User: How does this starting nanobody sit on its target, a bacterial DNA-binding protein?

Target: MTEAARVQPATGELCLPLADDLLRGADAIAEFIFGSAKHRRKIYYYANDAKIRMPHFRIGSVICARKSTLLEWVSRQENMR

Starting binder: EVQLVESGGGLVQPGGSLRLSCAASGFTFSNLFMSWVRQAPGKGLEWVAVIDWISRYTDYVDSVKGRFTISRDNAKKSLYLQMNSLRAEDTAVYYCARVTLLQLLSGFEDAVRGQGTLVTVSS

This is the structural model for those sequences.
Amino acid sequence: MTEAARVQPATGELCLPLADDLLRGADAIAEFIFGSAKHRRKIYYYANDAKIRMPHFRIGSVICARKSTLLEWVSRQENMR
Amino acid sequence: EVQLVESGGGLVQPGGSLRLSCAASGFTFSNLFMSWVRQAPGKGLEWVAVIDWISRYTDYVDSVKGRFTISRDNAKKSLYLQMNSLRAEDTAVYYCARVTLLQLLSGFEDAVRGQGTLVTVSS
């Protein structure tokens, strides 16, 4: 079992320190999910407008996410169908 | 632009060892999973090994477990594959692959990879 179903709430397998798990800014999140910062507009769509919204938080005005939480979020979308 | 350059391939006899290297640029190497994949002559792409961004989680295809070791050096933006006890069926072009979240879930066929380095295991 390599998927995120082995669960702490909102995180997959282990609680990482934030410093090891942080994506700061839409560019970093887009690179992590889609492979390029050119997809930054999709990050705002998934954070604000998608029916099942991307987990995120803000530090000041900067959108942030945890790598582990994003992995769980995408895994749950695949299972909902 | 993403660049991945593999090196270290060559001809080796069965039972031998090789160490593959991959130099990465054009993306935030320390944020991403990295992987080795391979393609044997006349075959499709096969996932070999994967490593997370802090080297805490690794995994391997069953046929190489205990013989191959994936590692990375984030300061040097480099990925490595130590291959021991090589067998004829390990003959393939080996590719370093950058792995996005979507590719972890859907497969590595669309992952960005380099030109590859040929490993030939033959008597």

Reply: Structures and binding changes here are computed, not measured. Numbering runs sequentially along each chain, without an antibody scheme.

In CDR3, L101 lies among target F32, I33, L70, L71 and V74, while R98 hydrogen-bonds to target G35's backbone. In CDR1, T28 and N31 hydrogen-bond to target E31 and K67, respectively. CDR2 covers target L16 and D20.

User: Should binder replacements L32M and I54D go into affinity maturation?

Reply: L32 touches target F32; I54 meets target L16 and D20. The pair is optional: predicted binding seems unaffected, so the start remains the running best. The pose shifts, M32 adds target E31, and D54 sits near the similarly negative D20, perhaps offsetting a gain.

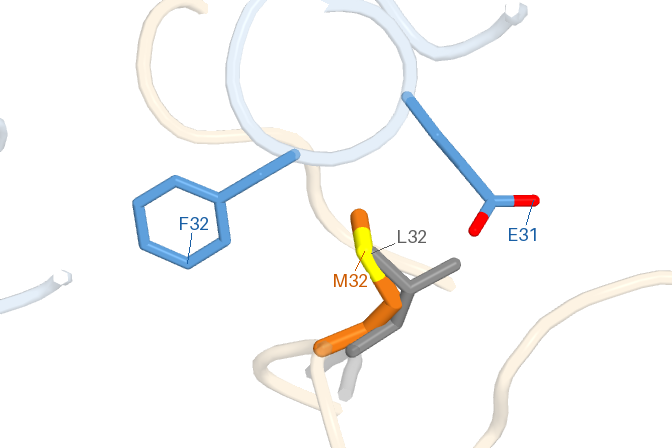
L32M beside target E31 and F32, with the old side chain gray, the new orange and target residues blue. Throughout, dashed lines are the polar contacts of just the one model drawn; some don't hold up in repeat predictions, and the text doesn't count them.

User: Would R98L with L104Y hurt the binder's grip?

Reply: R98 bonds to target G35; L104 grazes target L71. Yes, predicted binding weakens. No reliable placement emerges, though leucine cannot make arginine's side-chain hydrogen bond, which may matter.

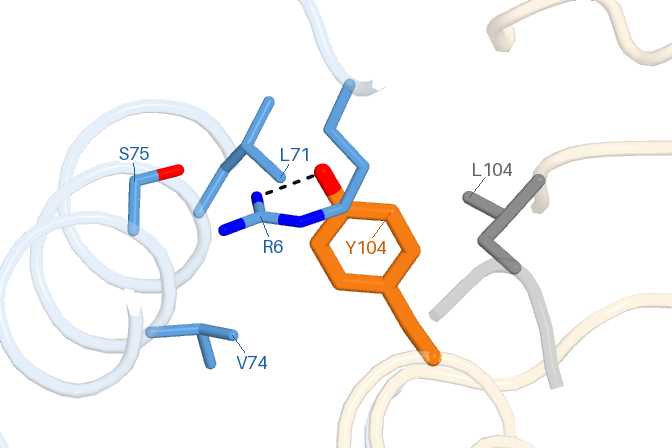
L104Y with target R6, L71, V74 and S75.

User: Relative to the running best, would I54R with R98N raise or lower binding?

Reply: I54 rests against target L16 and D20, R98 against target G35. Lower it, the predictions suggest. The new contacts are uncertain; asparagine may be too short to reach G35.

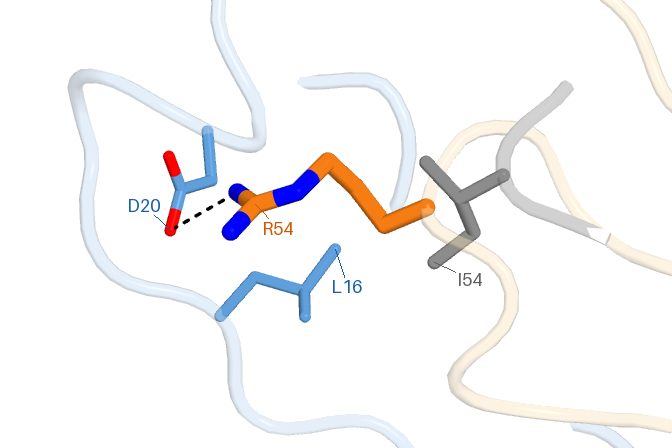
I54R with target L16 and D20.

User: Should I54D with Y57K go forward?

Reply: I54 touches target L16 and D20; Y57 has no consistent partner. No, the pair seems to undermine modelled binding. The pose is unresolved. Repulsion from D20 could contribute, although I54D is tolerated alongside L32M.

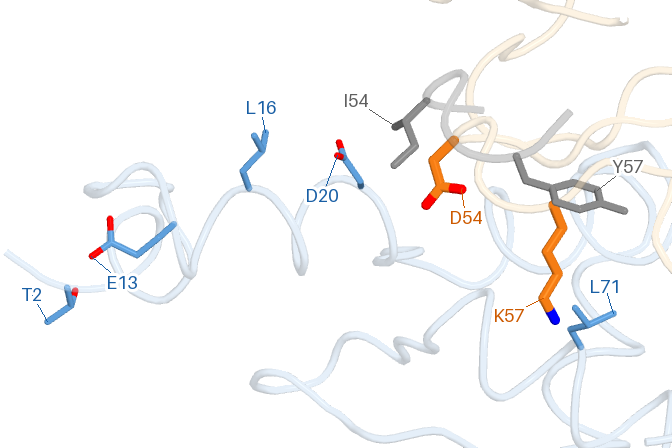
I54D and Y57K with target residues including L16 and D20.

User: Would R56K with D59E loosen the hold?

Reply: R56 leans on target L16; D59 makes no lasting contact. No, binding is expected to hold steady, and neither is kept. K56 moves to target L14; binder E59, W47 and V50 meet target V7, and binder Y57 meets target P9. Extra contact need not improve a design.

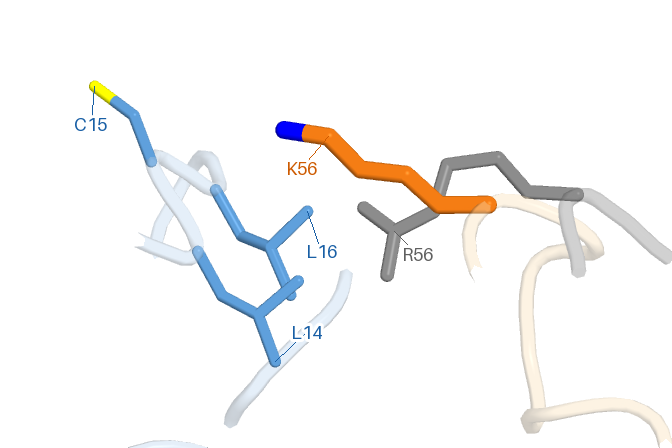
R56K with target L14, C15 and L16.

User: Would F27K with R98T raise or lower binding?

Reply: F27 brushes target E31; R98 bonds to target G35. The prediction is lower binding, without a dependable pose. Losing R98 is again a plausible cause, though it never changes alone.

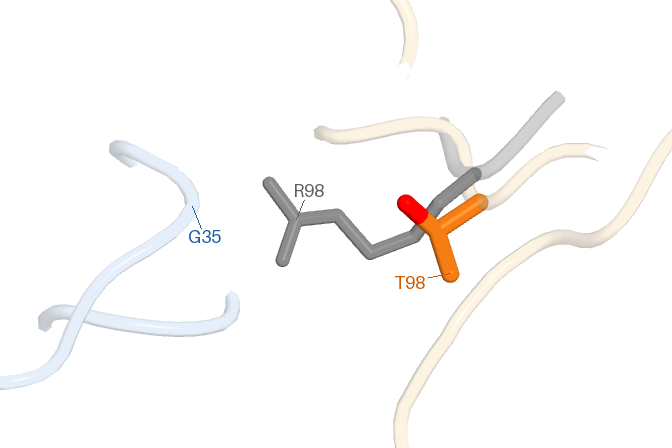
R98T with target G35.

User: Should N31W with L105T enter maturation?

Reply: N31 fits against target L23 and K67, hydrogen-bonding to the latter; L105 touches target V74. No, computed binding suffers. The geometry is uncertain, but tryptophan may crowd its site, and threonine offers less hydrophobic surface.

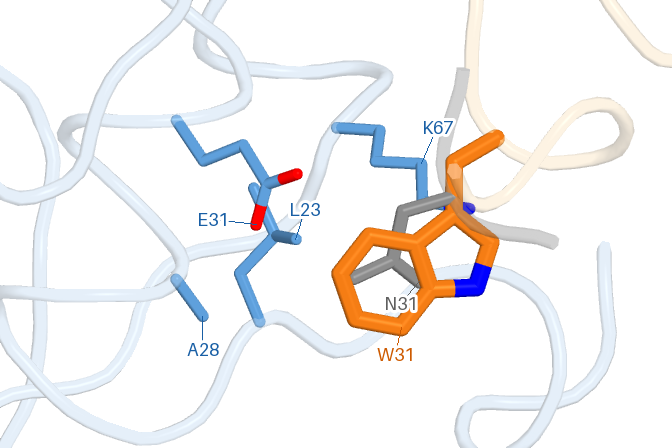
N31W with target L23, A28, E31 and K67.

User: Would I54Y with T100H hurt the grip?

Reply: I54 meets target L16 and D20; T100 skims target E31 through G35. No, predicted binding holds, and the running best stays. Y54 adds target P17; H100 lies along target I33 through G35, bonding to I33's backbone. Binder R98 gains a salt bridge to target E31 while binder T28 loses its bonds there, so gains and losses may cancel.

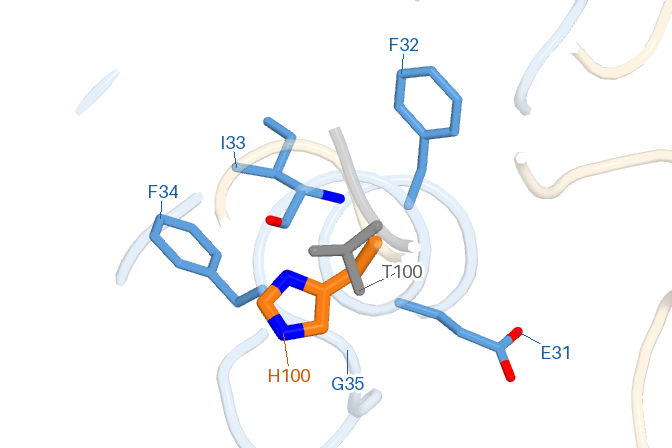
T100H with target E31 through G35.

User: Which way would F27R with N31Y move binding?

Reply: F27 scarcely reaches target E31; N31 contacts target L23 and K67. Downward, by prediction, with no trustworthy pose. As with N31W, a large ring may fit poorly there.

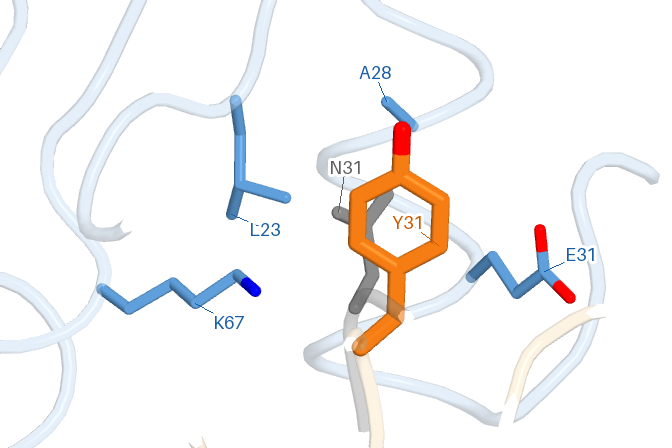
N31Y with target L23, A28, E31 and K67.

User: Should T100S with L105F go forward?

Reply: T100 lightly brushes target E31 through G35; L105 touches target V74. Yes, predicted binding improves greatly, making this the running best. S100 meets target F34, and F105 spans target L71, V74 and S75. Binder F33 gains target F32 and L71, while R98's salt bridge replaces T28's bonds to target E31. The ring plausibly covers the hydrophobic helix face better while serine eases the fit, but neither is isolated.

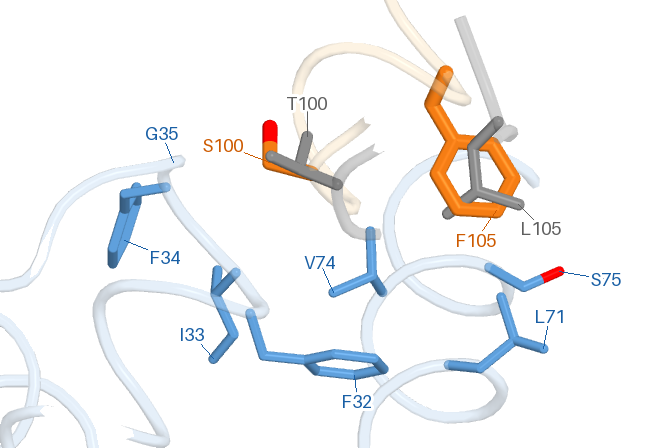
L105F and T100S with target residues including F34, L71, V74 and S75.

User: Would adding I54D and L102I weaken the hold?

Reply: I54 now touches target L16; L102 shares a backbone hydrogen bond with target I33. Yes, modelled binding weakens. I102 keeps that bond, but the pose shifts, D54 only grazes L16, and binder W53 loses its bond to target D20. Aspartate may unsettle CDR2 near that acidic residue.

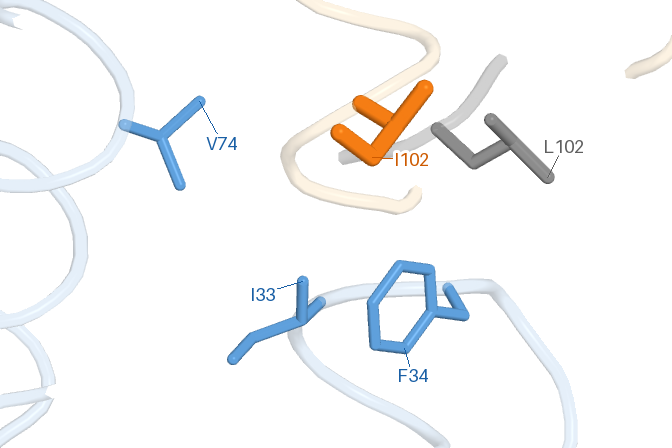
L102I with target I33, F34 and V74.

User: Would F33N with L101F raise or lower binding?

Reply: Binder F33 touches target F32 and L71; L101 occupies the hydrophobic cluster and pairs with the backbone of target F32 and I33. Predicted binding falls sharply, leaving no credible pose. Phenylalanine may overfill leucine's site while asparagine gives up aromatic packing.

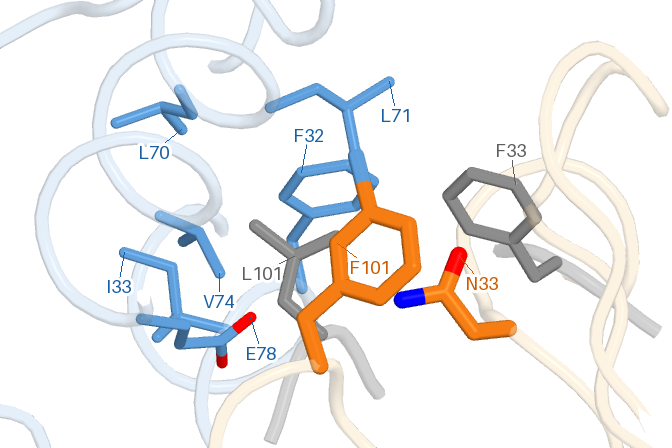
L101F and F33N with target residues including F32, I33, L70, L71 and V74.

User: Should Q103D with S106H go into maturation?

Reply: Neither original residue contacts the target consistently. Yes, the pair boosts predicted binding and joins the running best. H106 rests against target E78 and hydrogen-bonds to it, while D103 remains unengaged, making histidine the likelier contributor. Binder Y57 and L104 also reach target V7.

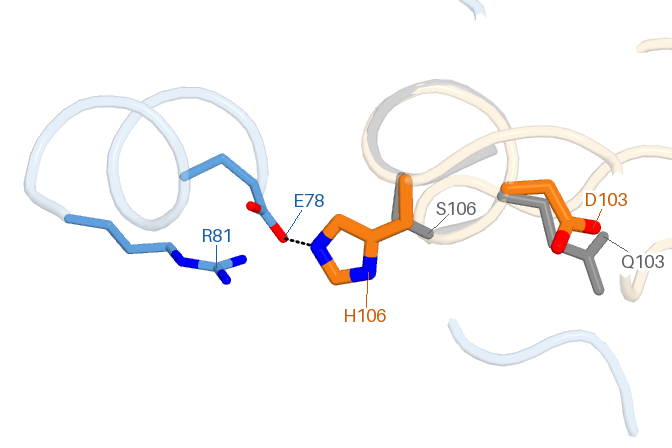
S106H and Q103D with target E78 and R81, the old binder laid onto the new pose.

User: Would L32M with Y57R hurt the grip?

Reply: L32 now touches target E31 and F32; Y57 lies along target V7, Q8 and P9, bonding to Q8's backbone. No, computed binding improves, giving a new running best. M32 keeps the same partners and R57 retains only the Q8 bond, so the contacts leave the gain unexplained.

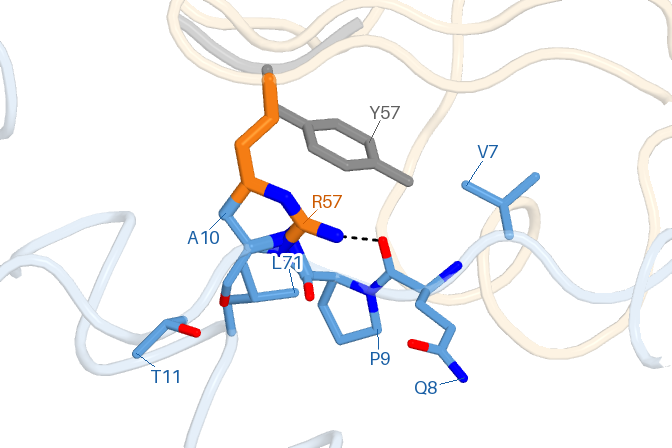
Y57R with target V7 through T11 and L71.

User: Would R56V with H106N raise or lower binding?

Reply: R56 touches target L16; H106 now hydrogen-bonds to target E78 and R81. Expect it to fall. V56 loses steady contact and N106 merely brushes target A4; either loss could be responsible.

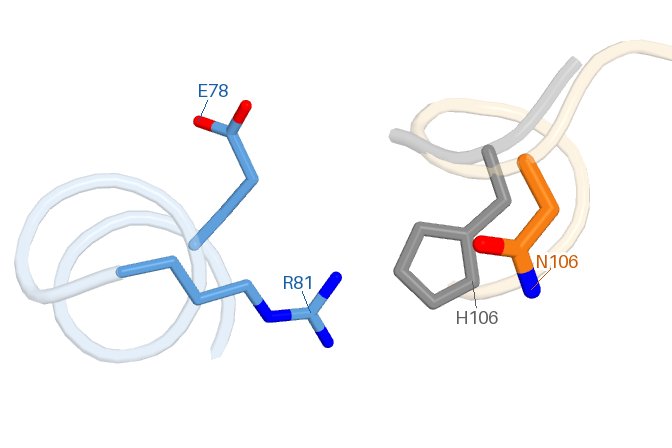
H106N with target E78 and R81.

User: Should F33I with H106D go forward?

Reply: Binder F33 now just skims target F32 and L71; H106 bonds to target E78 and R81. No, predicted binding drops in this trial. The new isoleucine finds no stable partner, and D106 puts negative charge beside E78, probably repelling it.

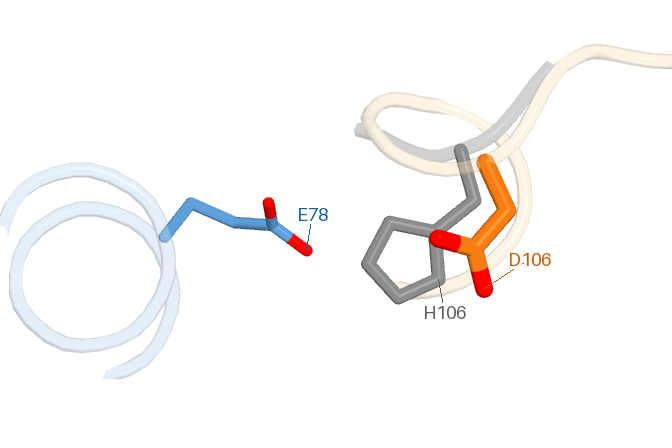
H106D with target E78, the old binder laid onto the new pose.

User: Which design is best overall?

Reply: The one carrying L32M, Y57R, T100S, Q103D, L105F and S106H. Its interface is confidently modelled, and its predicted binding is far better than the start's.

Final binder: EVQLVESGGGLVQPGGSLRLSCAASGFTFSNMFMSWVRQAPGKGLEWVAVIDWISRRTDYVDSVKGRFTISRDNAKKSLYLQMNSLRAEDTAVYYCARVSLLDLFHGFEDAVRGQGTLVTVSS

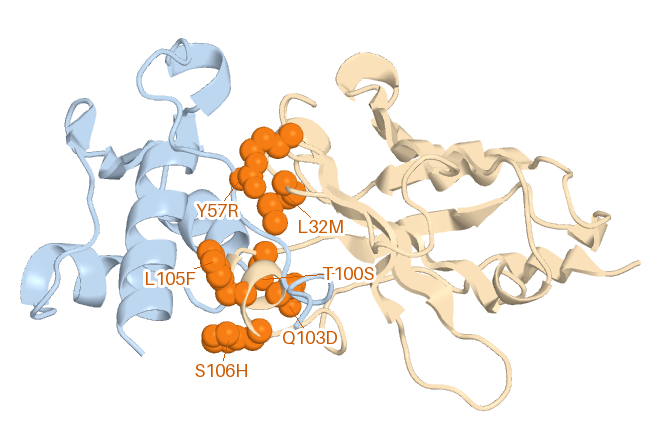
The final complex, target pale blue and binder pale orange, with replaced side chains as orange spheres.

User: What does this target want from a binder?

Reply: The predictions favor a hydrophobic CDR3 core: leucine at 101 among target F32, I33, L70, L71 and V74, an aromatic F105 along the helix, and a small S100 beside target F34. Binder L101 and L102 add backbone hydrogen bonds.

Around that core, they favor well-matched polar groups: a long, positive R98 for target E31 and G35, a compact N31 for target K67, and H106 for target E78 and R81. Binder W53, I54 and R56 cover the surface around target L16 and D20, while binder M32 and R57 are favored as a pair.

They argue against shortening binder R98, large rings at 31 or 101, and aspartate at 106 or, less consistently, 54. Every trial changes two residues, so these single-position preferences remain inferences.